# Fitting a minibinder to a VapC toxin

A lysine stands on a helix of this bacterial VapC toxin, from a type II toxin-antitoxin system, offering both a greasy stem and a charged tip. Around it lie hydrophobic side chains and a short loop. A 74-residue minibinder was mutated against this site, each step building on the best design so far, called the reference. All structures and binding effects here were computed, and none was measured in a laboratory.

Target: MIIFDTDIIIWILRGDSDIVSKAKLISVETHGKIYITPIQVAEIYSGMMNNEAKKTKELIESFYFLDINKPIGELAGEYMHKYRKSHNIELADAIIGAAAKIYSFKLFTLNTKHYPMLHKEDILIKLKH

Starting binder: VPPFPPDDDDDDDREESFKELIYMIRMSQLVYKLDHKVKHGFKTGKSPDEAKKLLKKAKKPEKKLNKYRKRLKQ

Predicted complex (target, then binder):
């Protein structure tokens, strides 16, 4: 199972060929078990344009959903305490990282620097030049 | 955040590729659920007609999904 970070979802909505192709492969390999949390939903809908609403809803509704619970909140708080200054992470990153850690899911993101709490083998990354 | 590579000539191709992604996600989930019910001994006396409808509904998408999977492996 895998979590898609907000940056990945944004690139999918914008039609990036490399990220869309990778997402297609991941969907087959995971049996469509791609997850998002309320964090990605909030970030996507707060930034979307009105003409994107149907496409955005269609994509968001294709994912499985992870609720944020007390254990995830507690672990995210520990990550903020440990990494806020050293890595300049934000609460949204800490919550997504905590969800990935608690469920033992991989994370697909453009930026490993936001997730010092995760091992590199648990992060799928697409670097762009 | 990396910039998107917008290209007006590619708008139809990007829209078709997006629709294909949505299709692959949803059909991968459906095929997995149906296969899981069959393989893992889902043996309730529930409506067999609903299960048959789902299997028929999944047959064409599964075939299309397998063709796409072969292309990605190249």
């Amino acid at each position: 199972m895998i979590i898609f970070d907000t940056d990945i979802i944004i690139w999918i909505l914008r039609g990036d060929s490399d990220i869309v192709s990778k997402a297609k492969l991941i969907s087959v390999e995971t049996h469509g078990k791609i997850y998002i949390t309320p964090i990605q939903v909030a970030e996507i809908y707060s930034g979307m344009m009105n003409n994107e609403a149907k496409k955005t809803k269609e994509l968001i509704e294709s994912f499985y959903f992870l609720d944020i619970n007390k254990p995830i909140g507690e672990l995210a708080g520990e990550y903020m305490h440990k990494y806020r200054k050293s890595h300049n992470i934000e609460l949204a990153d800490a919550i997504i990282g905590a969800a990935a850690k608690i469920y033992s899911f991989k994370l697909f993101t453009l930026n490993t620097k936001h997730y010092p709490m995760l091992h590199k083998e648990d992060i799928l990354i697409k670097l762009k030049h | 955040v990396p910039p998107f590579p917008p290209d007006d000539d590619d708008d139809d191709d990007r829209e078709e590729s997006f629709k294909e992604l949505i299709y692959m996600i949803r059909m991968s989930q459906l095929v997995y659920k149906l296969d899981h019910k069959v393989k893992h001994g889902f043996k309730t006396g529930k409506s067999p007609d609903e299960a048959k409808k789902l299997l028929k509904k999944a047959k064409k998408p599964e075939k299309k999904l397998n063709k796409y999977r072969k292309r990605l492996k190249q």

At the start, the binder's first helix supplied most contacts, while its second lay against target Lys24, Leu25 and Val28.

## Step 1: R26D

R26D was predicted to diminish binding. Binder Arg26, on the first helix, grazed target Glu58 and Ser62, whereas aspartate only brushed Ser62. A negative charge near Glu58 was probably unwelcome.

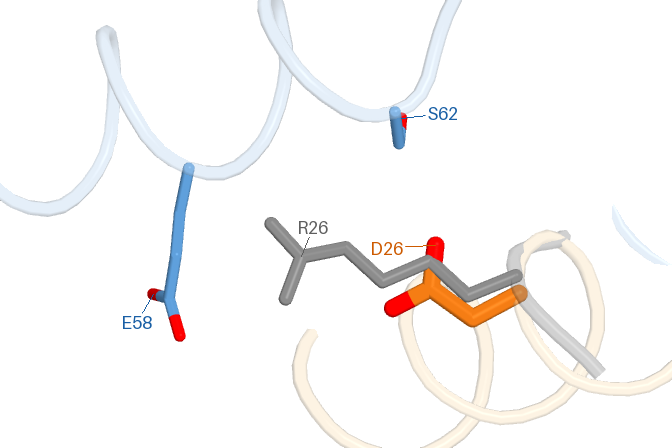
R26D beside target Glu58 and Ser62, with the old side chain gray, the new one orange and target residues blue. Each close-up shows one of several predicted models, with close polar atoms joined by dashes; the discussion ignores those that don't recur across predictions.

## Step 2: F18N and Y32F

With F18N and Y32F, predicted binding was weaker. On the first helix, Phe18 had rested against target Ile12, Leu13, Lys55 and Leu59, and Tyr32 against His31 and Lys33. The mutant could not be placed reliably. Polar asparagine seems ill suited to Phe18's greasy patch, but the two effects were not separated.

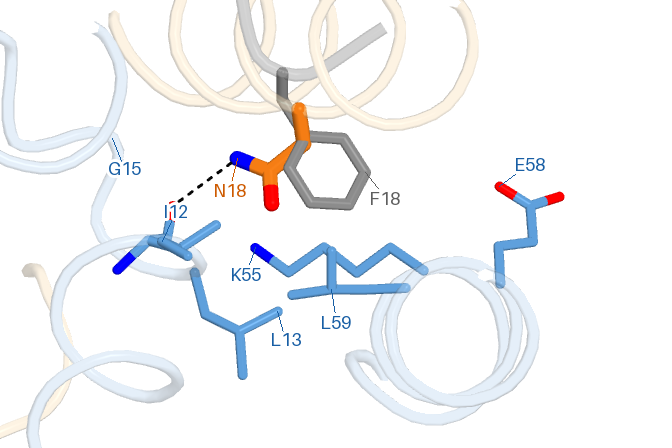
F18N with target Ile12, Leu13, Gly15, Lys55, Glu58 and Leu59.

## Step 3: Y68H

Y68H made the design less likely to bind, by the model. Tyr68, on the second helix, had leaned on target Lys24. The smaller, more polar histidine found no lasting partner, although binder Leu65 now reached that lysine.

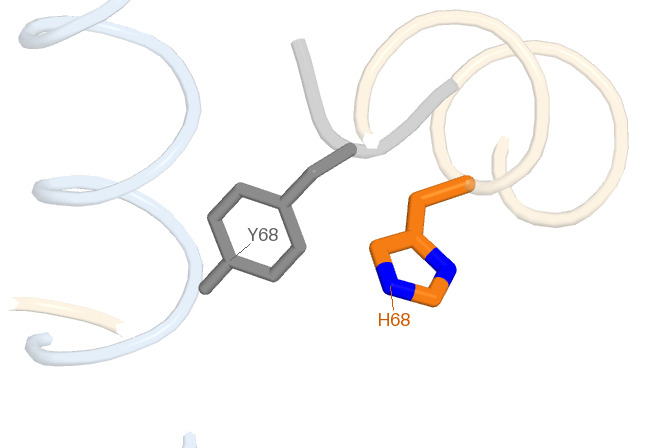
Y68H, with the old binder laid onto the new pose and no target residue near enough to draw.

## Step 4: F18V

F18V was predicted to be harmful. Valine kept target Ile12 but lost Leu13, Lys55 and Leu59, and binder Ser17 lost its hydrogen bond to target Lys24. New contacts elsewhere did not compensate. Hydrophobicity alone seemed insufficient without the ring's reach.

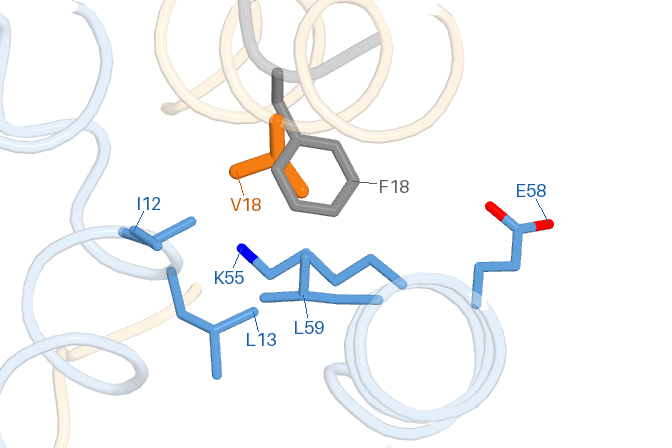
F18V with target Ile12, Leu13, Lys55, Glu58 and Leu59.

## Step 5: Q29R

Q29R was predicted to be neutral and was not kept. Like the glutamine on the first helix, arginine hydrogen-bonded to the backbone of target Gly32 and Ser62 and lay against Gly32 and Tyr64. Both long side chains can donate hydrogen bonds, which may explain the even trade.

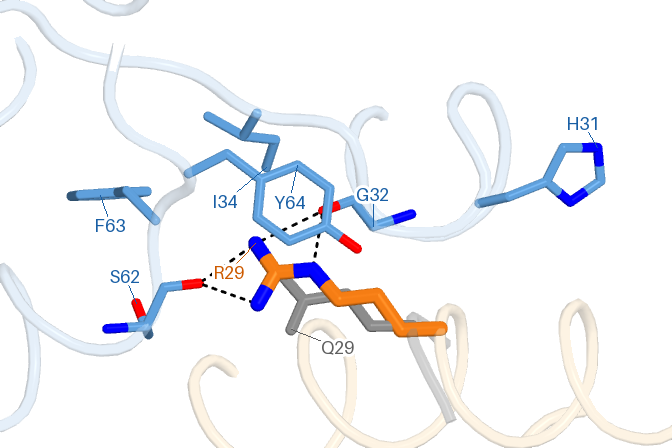
Q29R with target His31, Gly32, Ile34, Ser62, Phe63 and Tyr64.

## Step 6: F4W and F18Q

Together, F4W and F18Q were predicted to be deleterious. In the binder's N-terminal loop, Phe4 had touched only target Arg14, while tryptophan also spread over Ile10, Leu13, Ile44, Gly47 and Met48. Binder Gln18, however, kept only target Leu13, and the Ser17 hydrogen bond vanished. Losses on the helix may have outweighed gains in the loop.

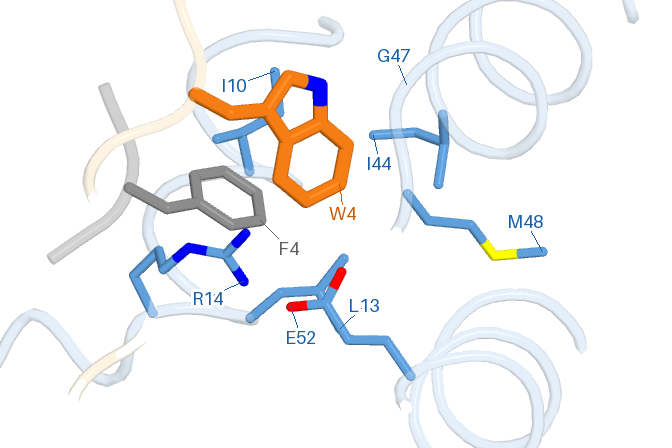
F4W with target Ile10, Leu13, Arg14, Ile44, Gly47, Met48 and Glu52, the old binder laid onto the new pose.

## Step 7: Y68F

Y68F was predicted to be harmless, and the reference stayed unchanged. Phenylalanine gave up the contact with target Lys24, just as histidine had, so that loss alone cannot explain step 3. Perhaps the larger, less polar ring better supported the binder's own helices.

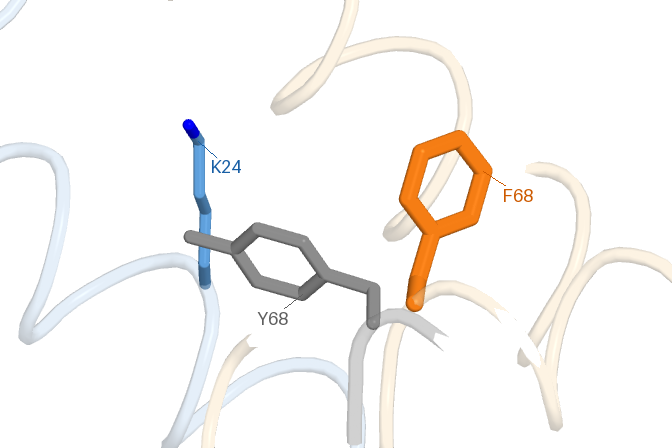
Y68F beside target Lys24.

## Step 8: P3A and E20K

Predicted binding weakened with P3A and E20K. Neither proline nor alanine at loop position 3 held the target. On the first helix, Glu20 had formed a salt bridge with target Lys24, which the incoming lysine only skimmed. Replacing attraction with like charge is the likelier cause, though it was not tested alone.

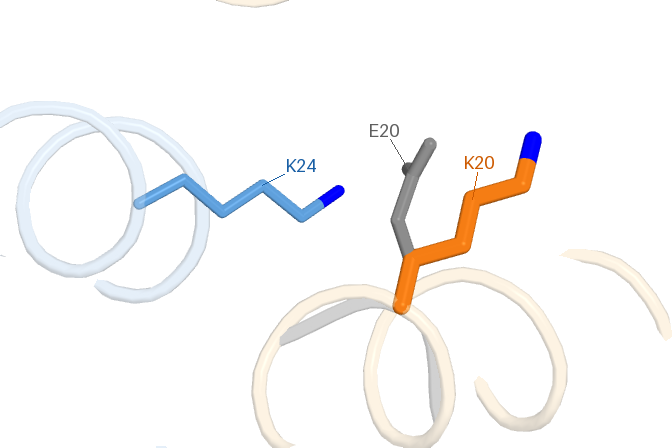
E20K beside target Lys24.

## Step 9: Q29R and Y32H

The pair Q29R and Y32H was predicted to boost binding and became the reference. Binder Arg29 retained the glutamine's contacts and added a hydrogen bond to target Tyr64. Binder His32 stayed against target His31 but released Lys33, while the N-terminal loop picked up contacts with target Arg14 and Glu52. Since Q29R alone was neutral, the gain presumably came from histidine or the combination.

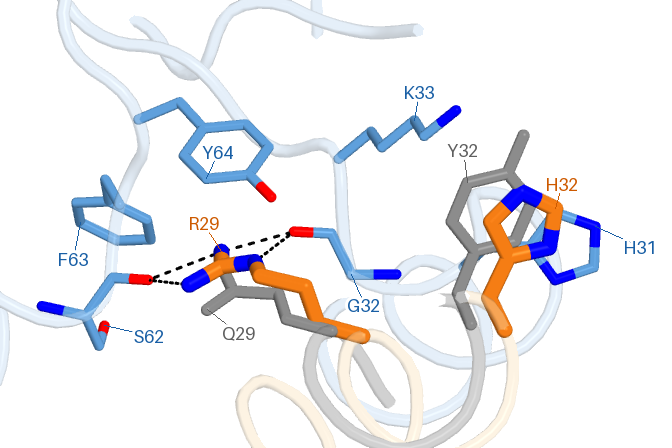
Q29R and Y32H with target His31, Gly32, Lys33, Ser62, Phe63 and Tyr64.

## Step 10: S28A

S28A was predicted to be harmful. Serine and alanine at this first-helix position both touched target His31. Binder Ile25 lost target Ser27, while binder Leu65 gained Val28. These shifts do not clearly explain the result, though the hydroxyl may suit this polar edge.

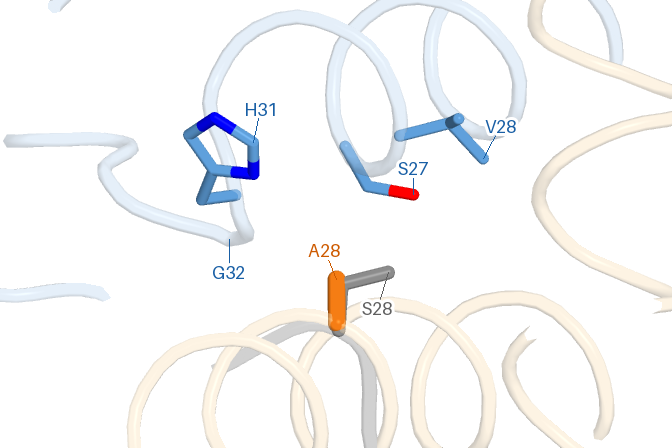
S28A with target Ser27, Val28, His31 and Gly32.

## Step 11: F4H and F18I

F4H with F18I left the design less likely to bind, by the model. Binder Phe4 had been touching target Leu13 and Glu52, but histidine made no persistent contact. Binder Ile18 kept target Ile12 and Lys55 and traded Leu59 for Leu13. The hydrogen bonds from binder Ser17 to Lys24 and from Arg29 to Tyr64 also disappeared, suggesting that the helix sat less well.

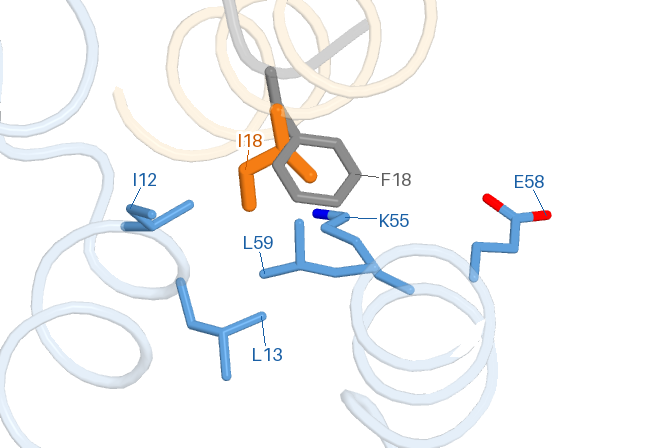
F18I with target Ile12, Leu13, Lys55, Glu58 and Leu59.

## Step 12: S17G and L21M

Predicted binding was much weaker with S17G and L21M, both on the first helix. Glycine could not replace the serine's hydrogen bond to target Lys24. Methionine kept the leucine's contacts with target Ile12, Ala23 and Lys24 and added Val20, but binder Arg29 lost its bond to Tyr64. Glycine tends to destabilize helices and methionine is more flexible than leucine, so either could have contributed.

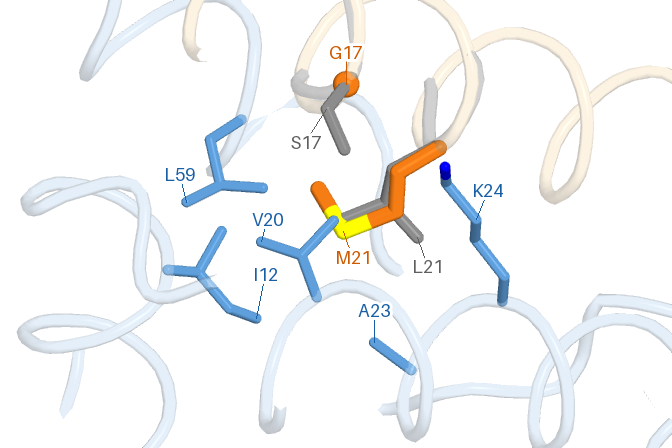
S17G and L21M with target Ile12, Val20, Ala23, Lys24 and Leu59.

## Step 13: F4A and I22F

F4A and I22F were predicted to diminish binding sharply. Alanine removed the loop's aromatic ring, and phenylalanine replaced a first-helix isoleucine that had nestled against target Glu58 and Leu59. No dependable pose emerged, so crowding at position 22 remains a conjecture.

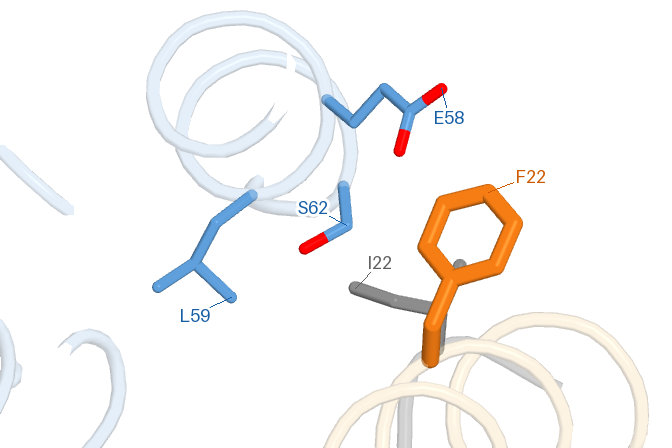
I22F with target Glu58, Leu59 and Ser62.

## Step 14: V1I and F18Y

V1I with F18Y was predicted to be deleterious. The binder's first residue moved from target Ile10 to Glu43. Binder Tyr18 kept target Lys55 and hydrogen-bonded to Glu58, but abandoned Ile12 and Leu59, and the Ser17 bond was lost again. The hydroxyl may have drawn the ring off its hydrophobic seat.

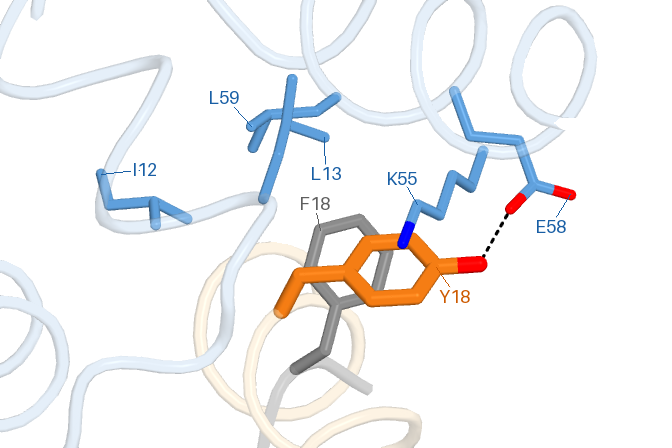
F18Y with target Ile12, Leu13, Lys55, Glu58 and Leu59.

## Step 15: I22H and R29M

By the model, I22H and R29M made binding far less likely. No trustworthy complex was obtained. Histidine put a polar ring where isoleucine had met target Leu59, and methionine could not donate the arginine's hydrogen bonds to target Gly32, Ser62 and Tyr64. Either change might have been costly.

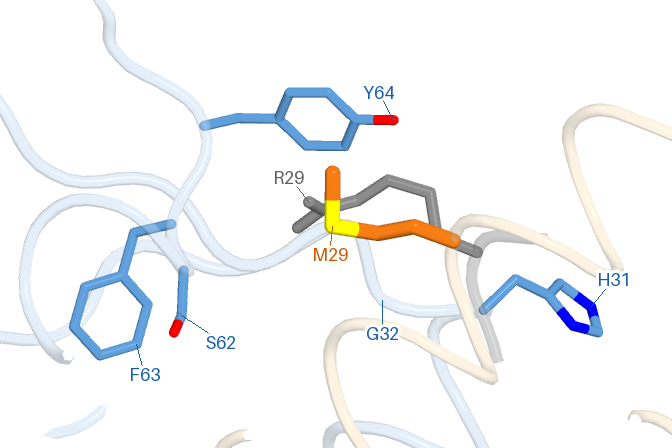
R29M with target His31, Gly32, Ser62, Phe63 and Tyr64.

## Step 16: R69Y

R69Y was predicted to boost binding greatly and was carried forward. On the second helix, Arg69 had touched only target Val28. Tyrosine covered Leu25, Val28 and Glu29 and hydrogen-bonded to Glu29, its ring and hydroxyl apparently matching a greasy surface with an acidic rim. Binder Ser28 gained a hydrogen bond to the backbone of target Ser27, and His32 one to Lys33. The improvement came despite lost N-terminal contacts and binder Arg71 approaching the like charge of target Lys24.

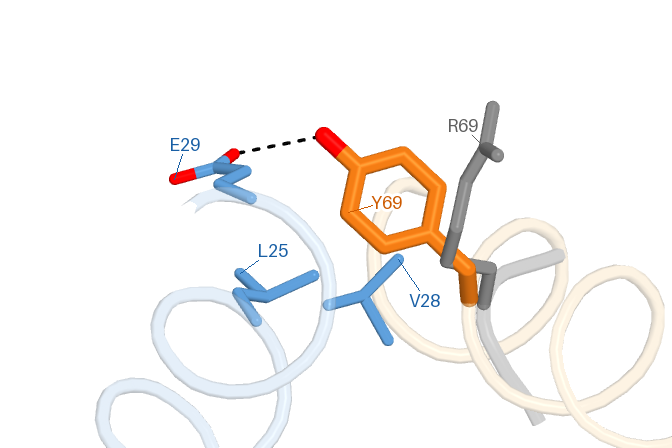
R69Y with target Leu25, Val28 and Glu29.

## Step 17: S28A and K57E

S28A with K57E was predicted to be very harmful. Alanine still touched target His31 but could not make the serine's bond to the Ser27 backbone. Neither lysine nor glutamate at position 57, on the second helix, engaged the target. The missing hydroxyl fits step 10, although the charge reversal may also have mattered.

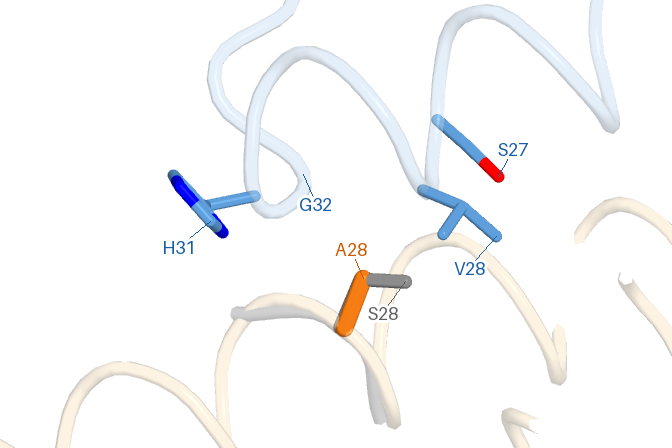
S28A with target Ser27, Val28, His31 and Gly32.

## The resulting design

The best design came from step 16 and carried Q29R, Y32H and R69Y. Its predicted binding was much stronger than the starting binder's, with a confidently modelled interface.

Final binder: VPPFPPDDDDDDDREESFKELIYMIRMSRLVHKLDHKVKHGFKTGKSPDEAKKLLKKAKKPEKKLNKYYKRLKQ

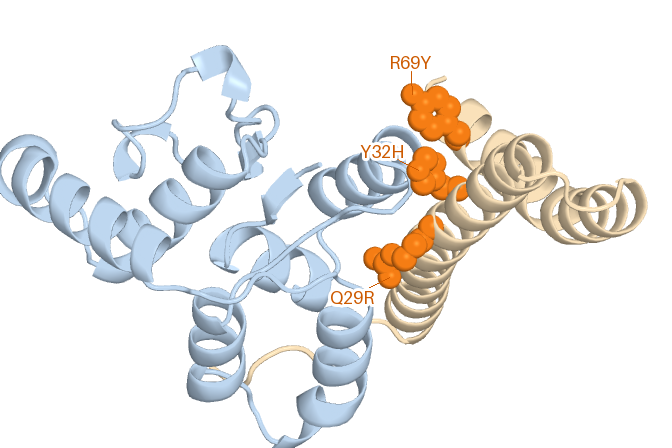
The final complex, with the target pale blue, the binder pale orange and side chains differing from the start as orange spheres.

## What this target wants

The predictions favor a hydrophobic stripe on the binder's first helix: Phe18 against target Ile12 and Leu59, with aliphatic Leu21, Ile22 and Ile25 alongside. Around it they favor Ser17 and acidic Glu20 facing target Lys24, a small hydroxyl at position 28, and a long hydrogen-bond donor at 29, best as arginine paired with His32. On the second helix, they favor Tyr69 spanning target Leu25, Val28 and Glu29, and tolerate tyrosine or phenylalanine at 68.

Single mutations argue against binder Asp26, Val18, Ala28 and His68. Paired mutations, less conclusively, argue against other replacements of Phe18, glycine at 17, a positive charge at 20, methionine at 21 or 29, and rings at 22. Extra N-terminal contacts did not rescue predicted binding when Phe18 was replaced, so the helices deserve priority.